# Designing a nanobody against a CBS domain protein

The target is a CBS domain-containing protein from Gammaproteobacteria.

Target sequence: MLVSNYMTQSPVTIREDADYGTASDIMQTKNLHHLPVVDSAGEVIGILTRRDLQLAAQHFMEAPVEVSDVMHTPVMTATPDMNLVKAAEVMMENRIGCLPVLADDKQVIGMVTETDLFRALIDALDK

Starting nanobody, numbered sequentially rather than by an antibody scheme: EVQLVESGGGVVQPGGSLRLSCVASRIIVSDRAMAWYRQTPGNQRDWLATIRRNGRLGYADSVKGRFTVSRDNAKNTVYLQMNSLRPEDTALYYCRDIRDGYWGQGTLVTVSS

Folding the sequences together gives this model.
Amino acid sequence: MLVSNYMTQSPVTIREDADYGTASDIMQTKNLHHLPVVDSAGEVIGILTRRDLQLAAQHFMEAPVEVSDVMHTPVMTATPDMNLVKAAEVMMENRIGCLPVLADDKQVIGMVTETDLFRALIDALDK
Amino acid sequence: EVQLVESGGGVVQPGGSLRLSCVASRIIVSDRAMAWYRQTPGNQRDWLATIRRNGRLGYADSVKGRFTVSRDNAKNTVYLQMNSLRPEDTALYYCRDIRDGYWGQGTLVTVSS
């Protein structure tokens, strides 16, 4: 089983300087729990979760908050050819719920999440 | 556990300057946004300044041009340089980790004749 077999292709991303409202709207309207965060060159520099936005709401009252203020960094990533078991180990060992998937040129081409791992588990057990 | 320790507060005359320091432990100040706030008795904490991971700075209108936020990554320390101080700047000053919401215990600044 490879990461490329279970990953979400062409994931929605967000810029590091996007504001809280933009990030919240994207996650809510697209029903997303994770967003890869990119810089102006399109390179992944972090991950933003729905939990991060919930926590920011508790702190937001005073300061202008951008995605980069609340995102997780450094970001761990995967490759499409990575063994899915290895990706699961990385997620478990680092206590993270997703990995952006990068092409050889560092372009974000996918996202693998715990839901994708559960889908793979179901496939393996249904045999 | 995470600690933020502010220092550098004191008594200063109007028009004077102070430099506040915030030393962090168990977090790295350069990999997240760090901010300064102040509070007077009976009031909410007011945001003053932010230094972001990539060095971008933000300031509240009330302090823009007078206050400067900076950091020293080698010392894991954030600074607030306060110039042209006014009596209304008298407050308890706090450092904050925006990402996880940690607060320091504060350092008192008093601006009076």

All structures and binding effects described here are predicted by computation, not measured in a laboratory.

## Trial 1: Arg53Ile

Arg53, in the binder's CDR2, rests against target Met71 and Thr73. In this binder, Arg53Ile is not predicted to alter binding appreciably. Isoleucine gives up those contacts and only grazes target Ser68, which suggests that the long, charged side chain contributes little. The starting design remains the current lead.

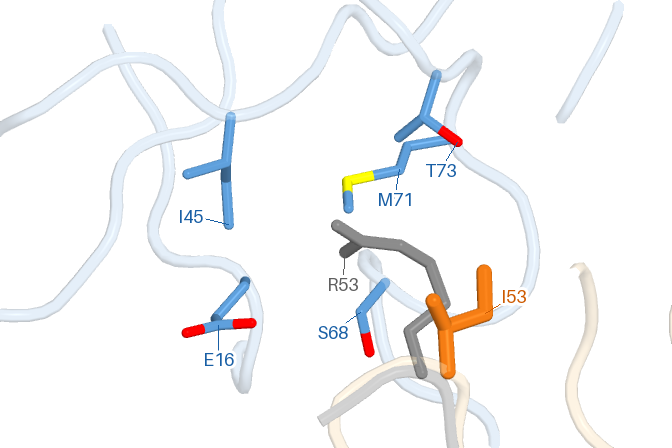
Arg53Ile near target Ser68, Met71 and Thr73, with the old side chain in gray, the new one in orange and target residues in blue. Throughout, dashed lines are the polar contacts of just the one model drawn; some don't hold up in repeat predictions, and the text doesn't count them.

## Trial 2: Ile98Leu

Ile98, in CDR3, makes only glancing contact with target His59 and Asp69. Following Ile98Leu, the modelled complex is more stable. Leucine settles against target Phe60, while hydrogen bonds form from binder Arg53 to the target's Ser68 backbone and from the binder's Arg99 backbone to His59. Moving the side-chain branch away from the backbone may let the loop fit more closely. This variant becomes the current lead.

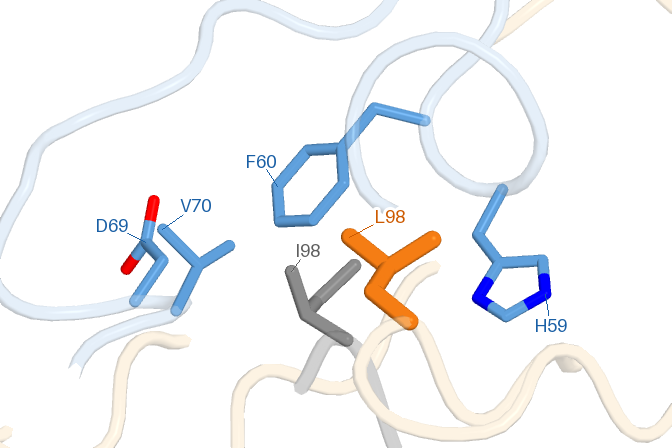
Ile98Leu with target His59, Phe60, Asp69 and Val70.

## Trial 3: Gly101Ser

Gly101, in CDR3, lightly brushes target His59. Predicted binding deteriorates after Gly101Ser. Serine presses against His59, and new contacts reach target Met61 and Met71, but the hydrogen bonds gained in trial 2 disappear. Glycine allows backbone shapes that other residues resist, so even a small side chain may displace the loop. Gly101 stays.

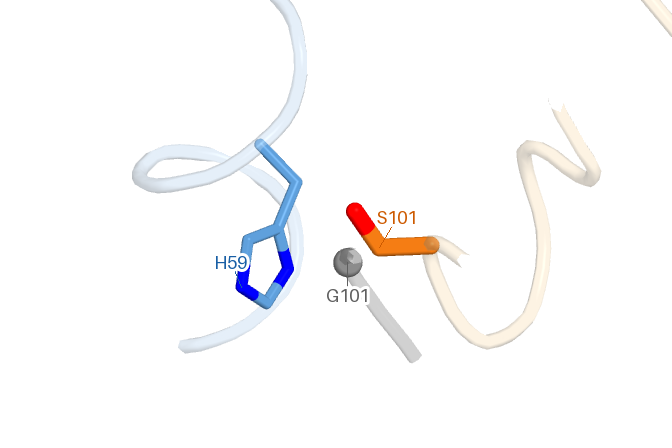
Gly101Ser beside target His59.

## Trial 4: Leu98Asn

Binder Leu98 lies against target Phe60. After Leu98Asn, the binder is expected to bind more loosely. Asparagine still touches Phe60, binder Tyr37 reaches target Met61, and binder Asn54 hydrogen-bonds to target Glu16. Despite these additions, a polar amide is probably a poorer partner than leucine for an aromatic ring. Leu98 is retained.

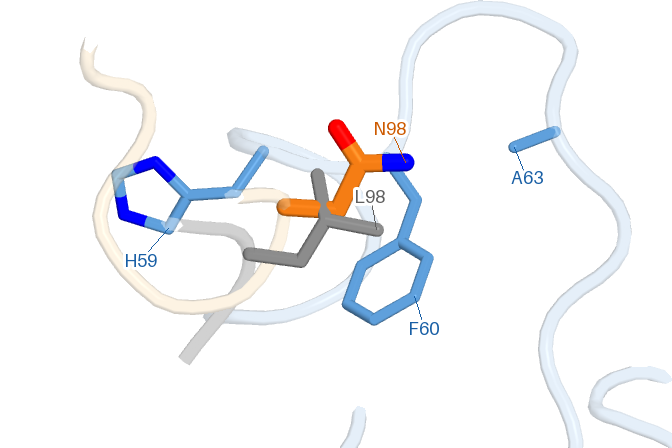
Leu98Asn with target His59, Phe60 and Ala63.

## Trial 5: Ala33Ser

Ala33, in CDR1, sits against Asp69 in a target helix. Ala33Ser reduces predicted binding. The new hydroxyl hydrogen-bonds to Asp69, and the link from binder Asn54 to target Glu16 appears again, but the hydrogen bonds from trial 2 are lost. The slightly larger side chain may force neighboring loops to shift. The current lead is unchanged.

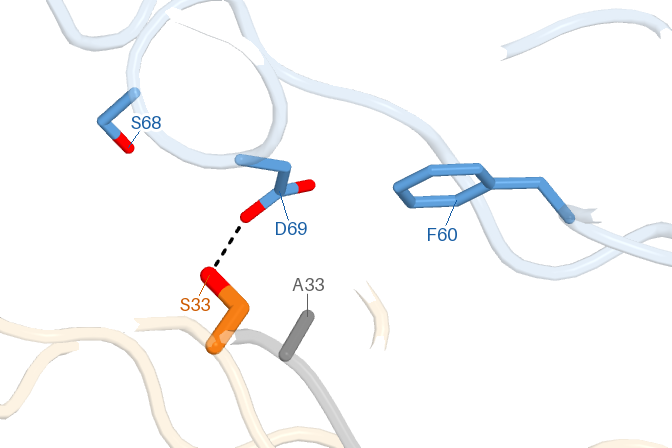
Ala33Ser with target Phe60, Ser68 and Asp69.

## Trial 6: Asp31Leu, Ala33Gly, Arg53Ser and Arg99Lys

In CDR1, Asp31 has no steady target contact and Ala33 touches Asp69. Arg53 hydrogen-bonds to the target's Ser68 backbone, and the Arg99 backbone to target His59. Following these four mutations, the complex is predicted to be more stable.

Leu31 now covers Thr73 and Pro74 in a target loop. Gly33 forms a backbone-to-backbone hydrogen bond with Asp69, and Ser53 preserves the bond to Ser68. Lys99 makes a salt bridge with target Asp52, lies along Val70 and hydrogen-bonds to its backbone. Binder Asn54 engages Glu16, while Leu98 shifts from Phe60 to Asp69. A closer backbone approach and the new charge pair plausibly help, but no single mutation can be credited. All four enter the current lead.

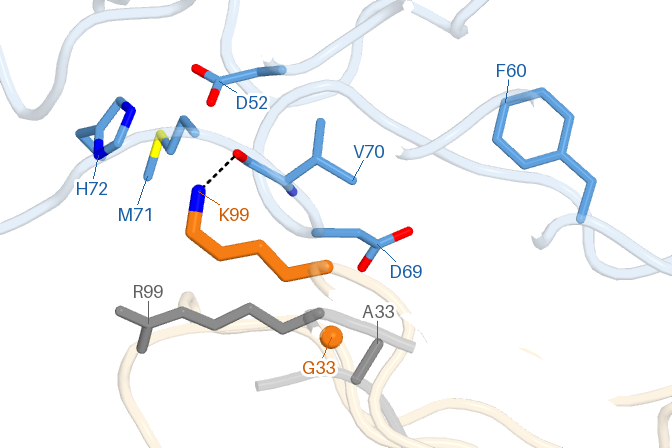
Arg99Lys and Ala33Gly with target Asp52, Phe60 and Asp69 through His72.

## Trial 7: Lys99Pro

Binder Lys99 engages target Asp52 and Val70. Computed binding deteriorates sharply after Lys99Pro. Proline still touches Val70 but makes neither the salt bridge nor the hydrogen bond, and binder Leu31 loses target Pro74. Removing the charged amine probably costs much, and proline's ring may also distort CDR3. Lys99 stays.

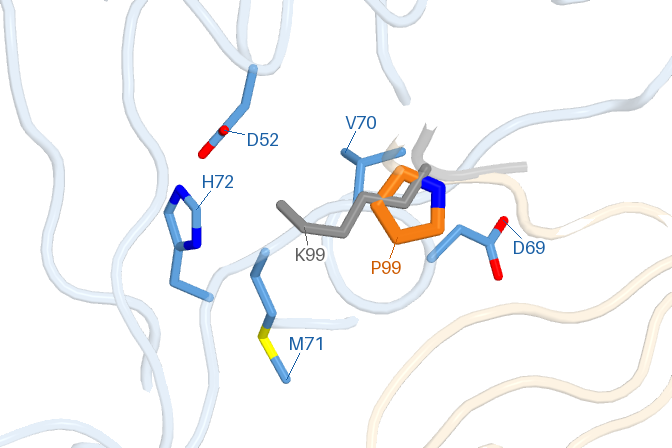
Lys99Pro with target Asp52 and Asp69 through His72.

## Trial 8: Leu31Phe, Gly33Lys, Ser53Val and Gly101Asn

Binder Leu31 covers target Thr73 and Pro74, Gly33 and Ser53 hydrogen-bond to the target backbone, and Gly101 skims His59. After these mutations, the binder is expected to bind far more loosely. No reliable bound arrangement emerges. Crowding where the glycines were is plausible, as is the loss of serine's hydroxyl, but the effects cannot be separated. None is kept.

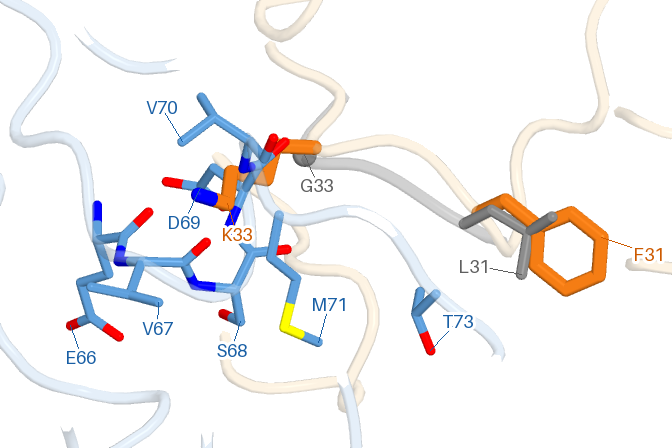
Gly33Lys and Leu31Phe, laid onto the earlier design's pose, with target Glu66 through Met71 and Thr73.

## Trial 9: Arg32Tyr

Arg32, in CDR1, only grazes target Ser68 and Asp69. In this binder, Arg32Tyr greatly reduces predicted binding. Tyrosine brushes the same residues and Met71. The binder's Lys99 backbone gains a hydrogen bond to target His59, while Leu31 loses Pro74. These modest changes do not explain so large a drop, though arginine may support the loop's shape or complement the acidic surface nearby. Arg32 remains.

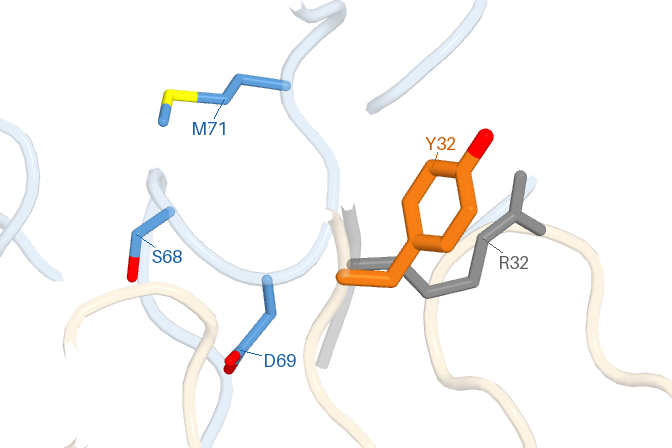
Arg32Tyr with target Ser68, Asp69 and Met71.

## Trial 10: Arg32Lys, Gly33Asn, Arg96Ile and Lys99Tyr

Binder Arg32 and Gly33 lie by target Asp69. In CDR3, Arg96 touches target His59 and hydrogen-bonds to its backbone, while Lys99 pairs with Asp52. Following these mutations, the modelled complex is much less stable, and the binder cannot be placed with confidence. Tyrosine cannot replace the salt bridge, isoleucine has no side-chain donor, and asparagine adds bulk, so several causes are possible. The current lead stands.

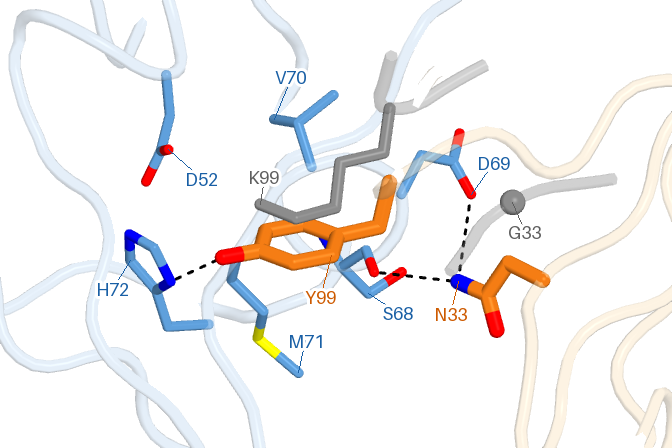
Lys99Tyr and Gly33Asn with target Asp52 and Ser68 through His72.

## Trial 11: Arg32Pro, Arg56Lys, Leu98Phe and Gly101Leu

Binder Arg32 and Gly101 touch the target lightly, CDR2's Arg56 forms a salt bridge with target Glu66, and Leu98 rests on Asp69. Predicted binding deteriorates severely after these mutations, leaving no trustworthy pose. Proline may bend CDR1, and the larger side chains may crowd CDR3, but neither effect is isolated. The set is discarded.

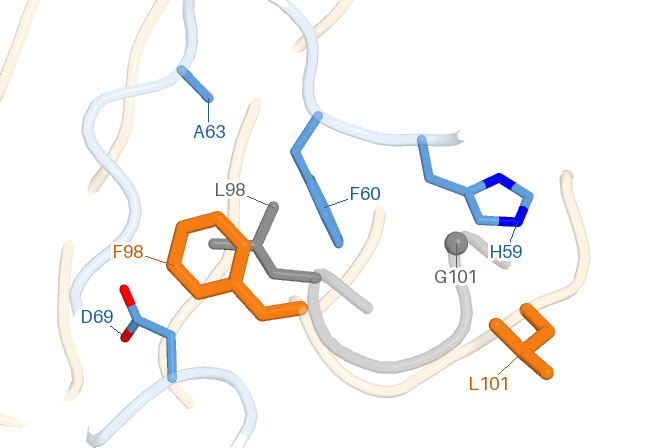
Leu98Phe and Gly101Leu with target His59, Phe60, Ala63 and Asp69.

## Trial 12: Gly101Met

Binder Gly101 sits at the edge of target His59. After Gly101Met, the binder is expected to bind more loosely. Methionine reaches target Gln58, evidently without net benefit. Since both a small polar and a long nonpolar replacement fare worse, glycine's backbone freedom or lack of bulk is probably what suits this position. Gly101 is kept.

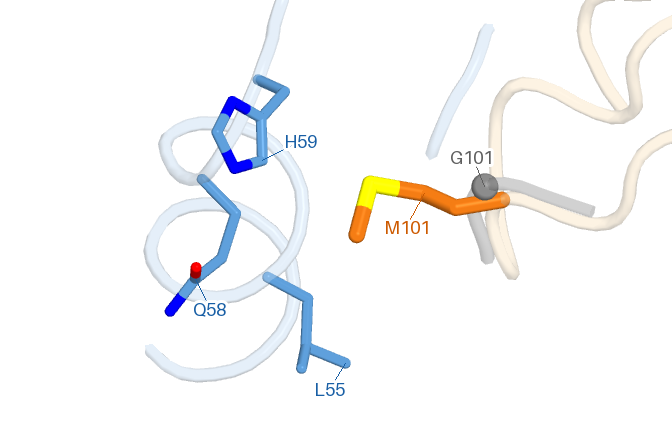
Gly101Met with target Leu55, Gln58 and His59.

## Trial 13: Leu31Glu

Binder Leu31 lies across target Thr73 and Pro74. Leu31Glu leaves predicted binding essentially unaltered. Glutamate touches the same residues, perhaps through its methylene groups while its charge faces water. This contact does not seem to require a hydrophobic residue. The current lead keeps Leu31.

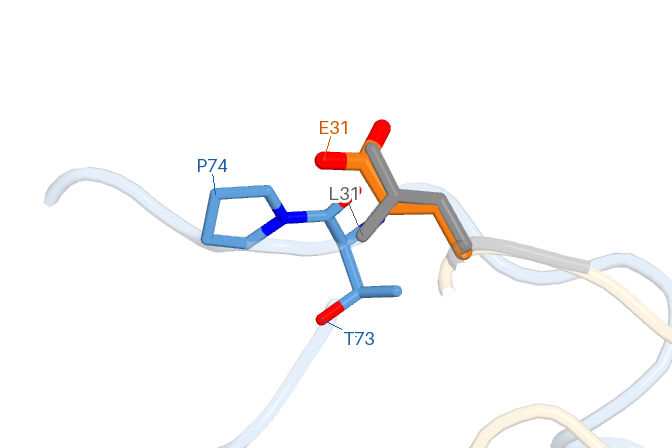
Leu31Glu with target Thr73 and Pro74.

## Trial 14: Arg52Lys

Arg52, in CDR2, lies against target Glu66 and Asp69, forms salt bridges with both, and hydrogen-bonds to the Pro64 backbone. Following Arg52Lys, the complex is predicted to be far less stable. No dependable pose is found, although the charge is preserved. Arginine's broad, flat guanidinium group can serve several partners at once, which lysine's shorter side chain and compact amine probably cannot do here. Arg52 stays.

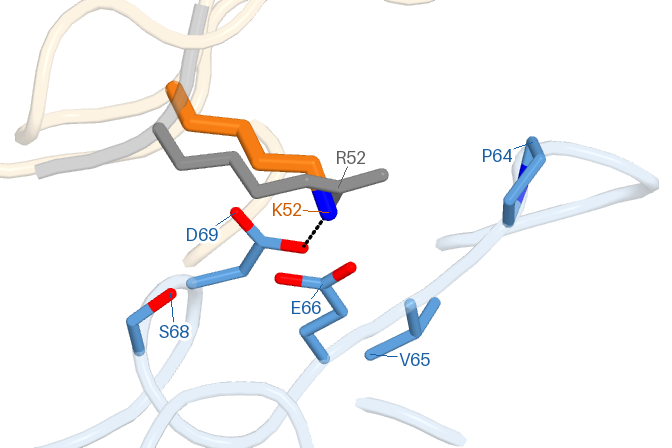
Arg52Lys with target Pro64, Val65, Glu66, Ser68 and Asp69.

## Trial 15: Arg96Gln

Binder Arg96 leans on target His59 and hydrogen-bonds to its backbone. Computed binding improves after Arg96Gln. Glutamine keeps the hydrogen bond without leaning on the histidine, and the binder's Leu98 backbone gains a hydrogen bond to His59. A shorter, neutral donor may let CDR3 settle more closely against this helix. The variant becomes the current lead.

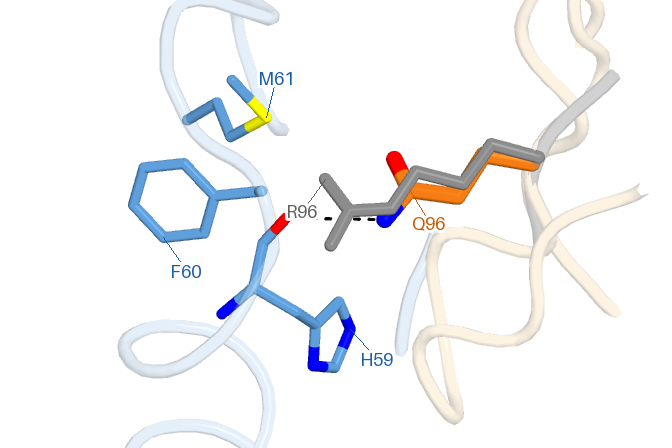
Arg96Gln with target His59, Phe60 and Met61.

## Trial 16: Leu31Glu

With Gln96 now in place, binder Leu31 still covers target Thr73 and Pro74. After Leu31Glu, the binder is expected to bind about as before. Glutamate again preserves both contacts, supporting the inference that this position tolerates charge. Leu31 is retained.

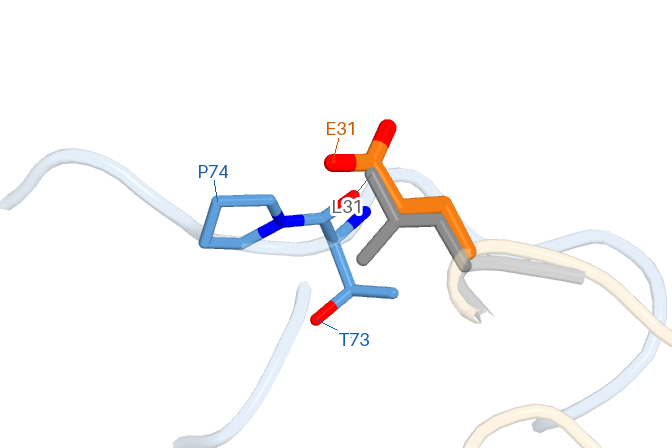
Leu31Glu beside target Thr73 and Pro74.

## Trial 17: Gly33Ile

The backbone of binder Gly33 hydrogen-bonds to that of target Asp69. In this binder, Gly33Ile drastically reduces predicted binding, and no credible pose remains. A bulky, branched side chain probably keeps the backbones apart, consistent with the earlier preference for alanine over serine. Gly33 stays.

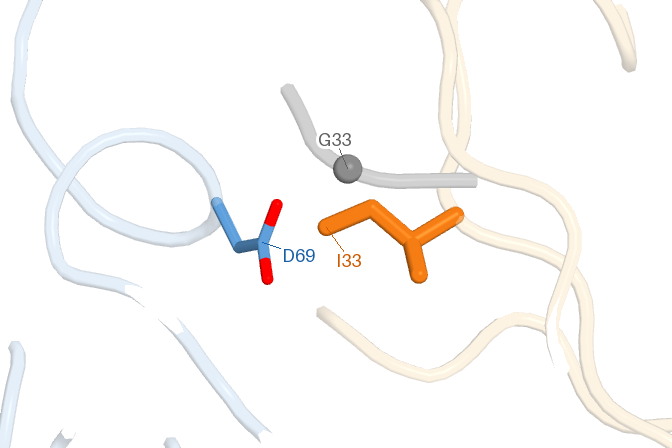
Gly33Ile beside target Asp69.

## The resulting design

The best design is the lead from trial 15, carrying Asp31Leu, Ala33Gly, Arg53Ser, Arg96Gln, Ile98Leu and Arg99Lys. It is predicted to bind far better than the starting nanobody, with a confidently modelled interface.

Final sequence: EVQLVESGGGVVQPGGSLRLSCVASRIIVSLRGMAWYRQTPGNQRDWLATIRSNGRLGYADSVKGRFTVSRDNAKNTVYLQMNSLRPEDTALYYCQDLKDGYWGQGTLVTVSS

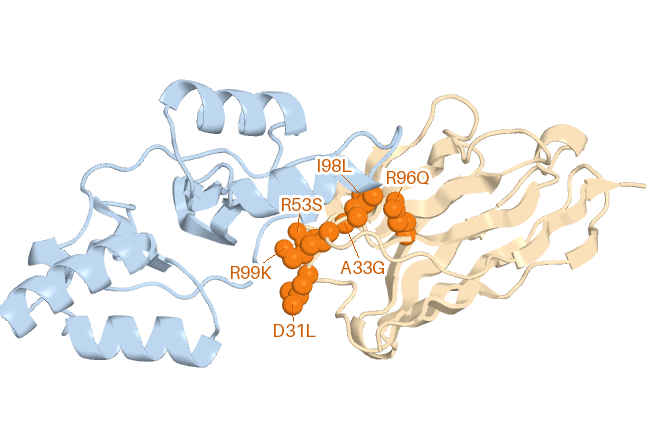
The final complex, with the target in pale blue, the binder in pale orange and side chains that differ from the start as orange spheres.

## What this target wants from a binder

The predictions favor positive side chains facing the target's acidic residues. Binder Arg52 spans Glu66 and Asp69, Arg56 also pairs with Glu66, and Lys99 reaches Asp52. Charge alone appears insufficient, since lysine cannot stand in at position 52.

They also favor a close approach to the target's helices. That means minimal bulk at binder position 33 opposite Asp69, glycine at 101, leucine at 98, and glutamine at 96 to hydrogen-bond with the His59 backbone. In the final model, the backbones of Leu98 and Gly101 also hydrogen-bond to His59.

Binder positions 31 and 53 appear more tolerant. Other modelled contacts were never probed by mutation: Asn54 with target Glu16, framework Trp47 with Glu62 through Pro64, and Trp103 with Met61. A possible repulsion between binder Asp46 and target Glu62 is likewise untested.

The predictions argue against larger side chains at binder positions 33 and 101, asparagine at 98, proline at 99 and tyrosine at 32. An added contact is no guarantee of progress, as several variants gain one and are still predicted to bind more weakly.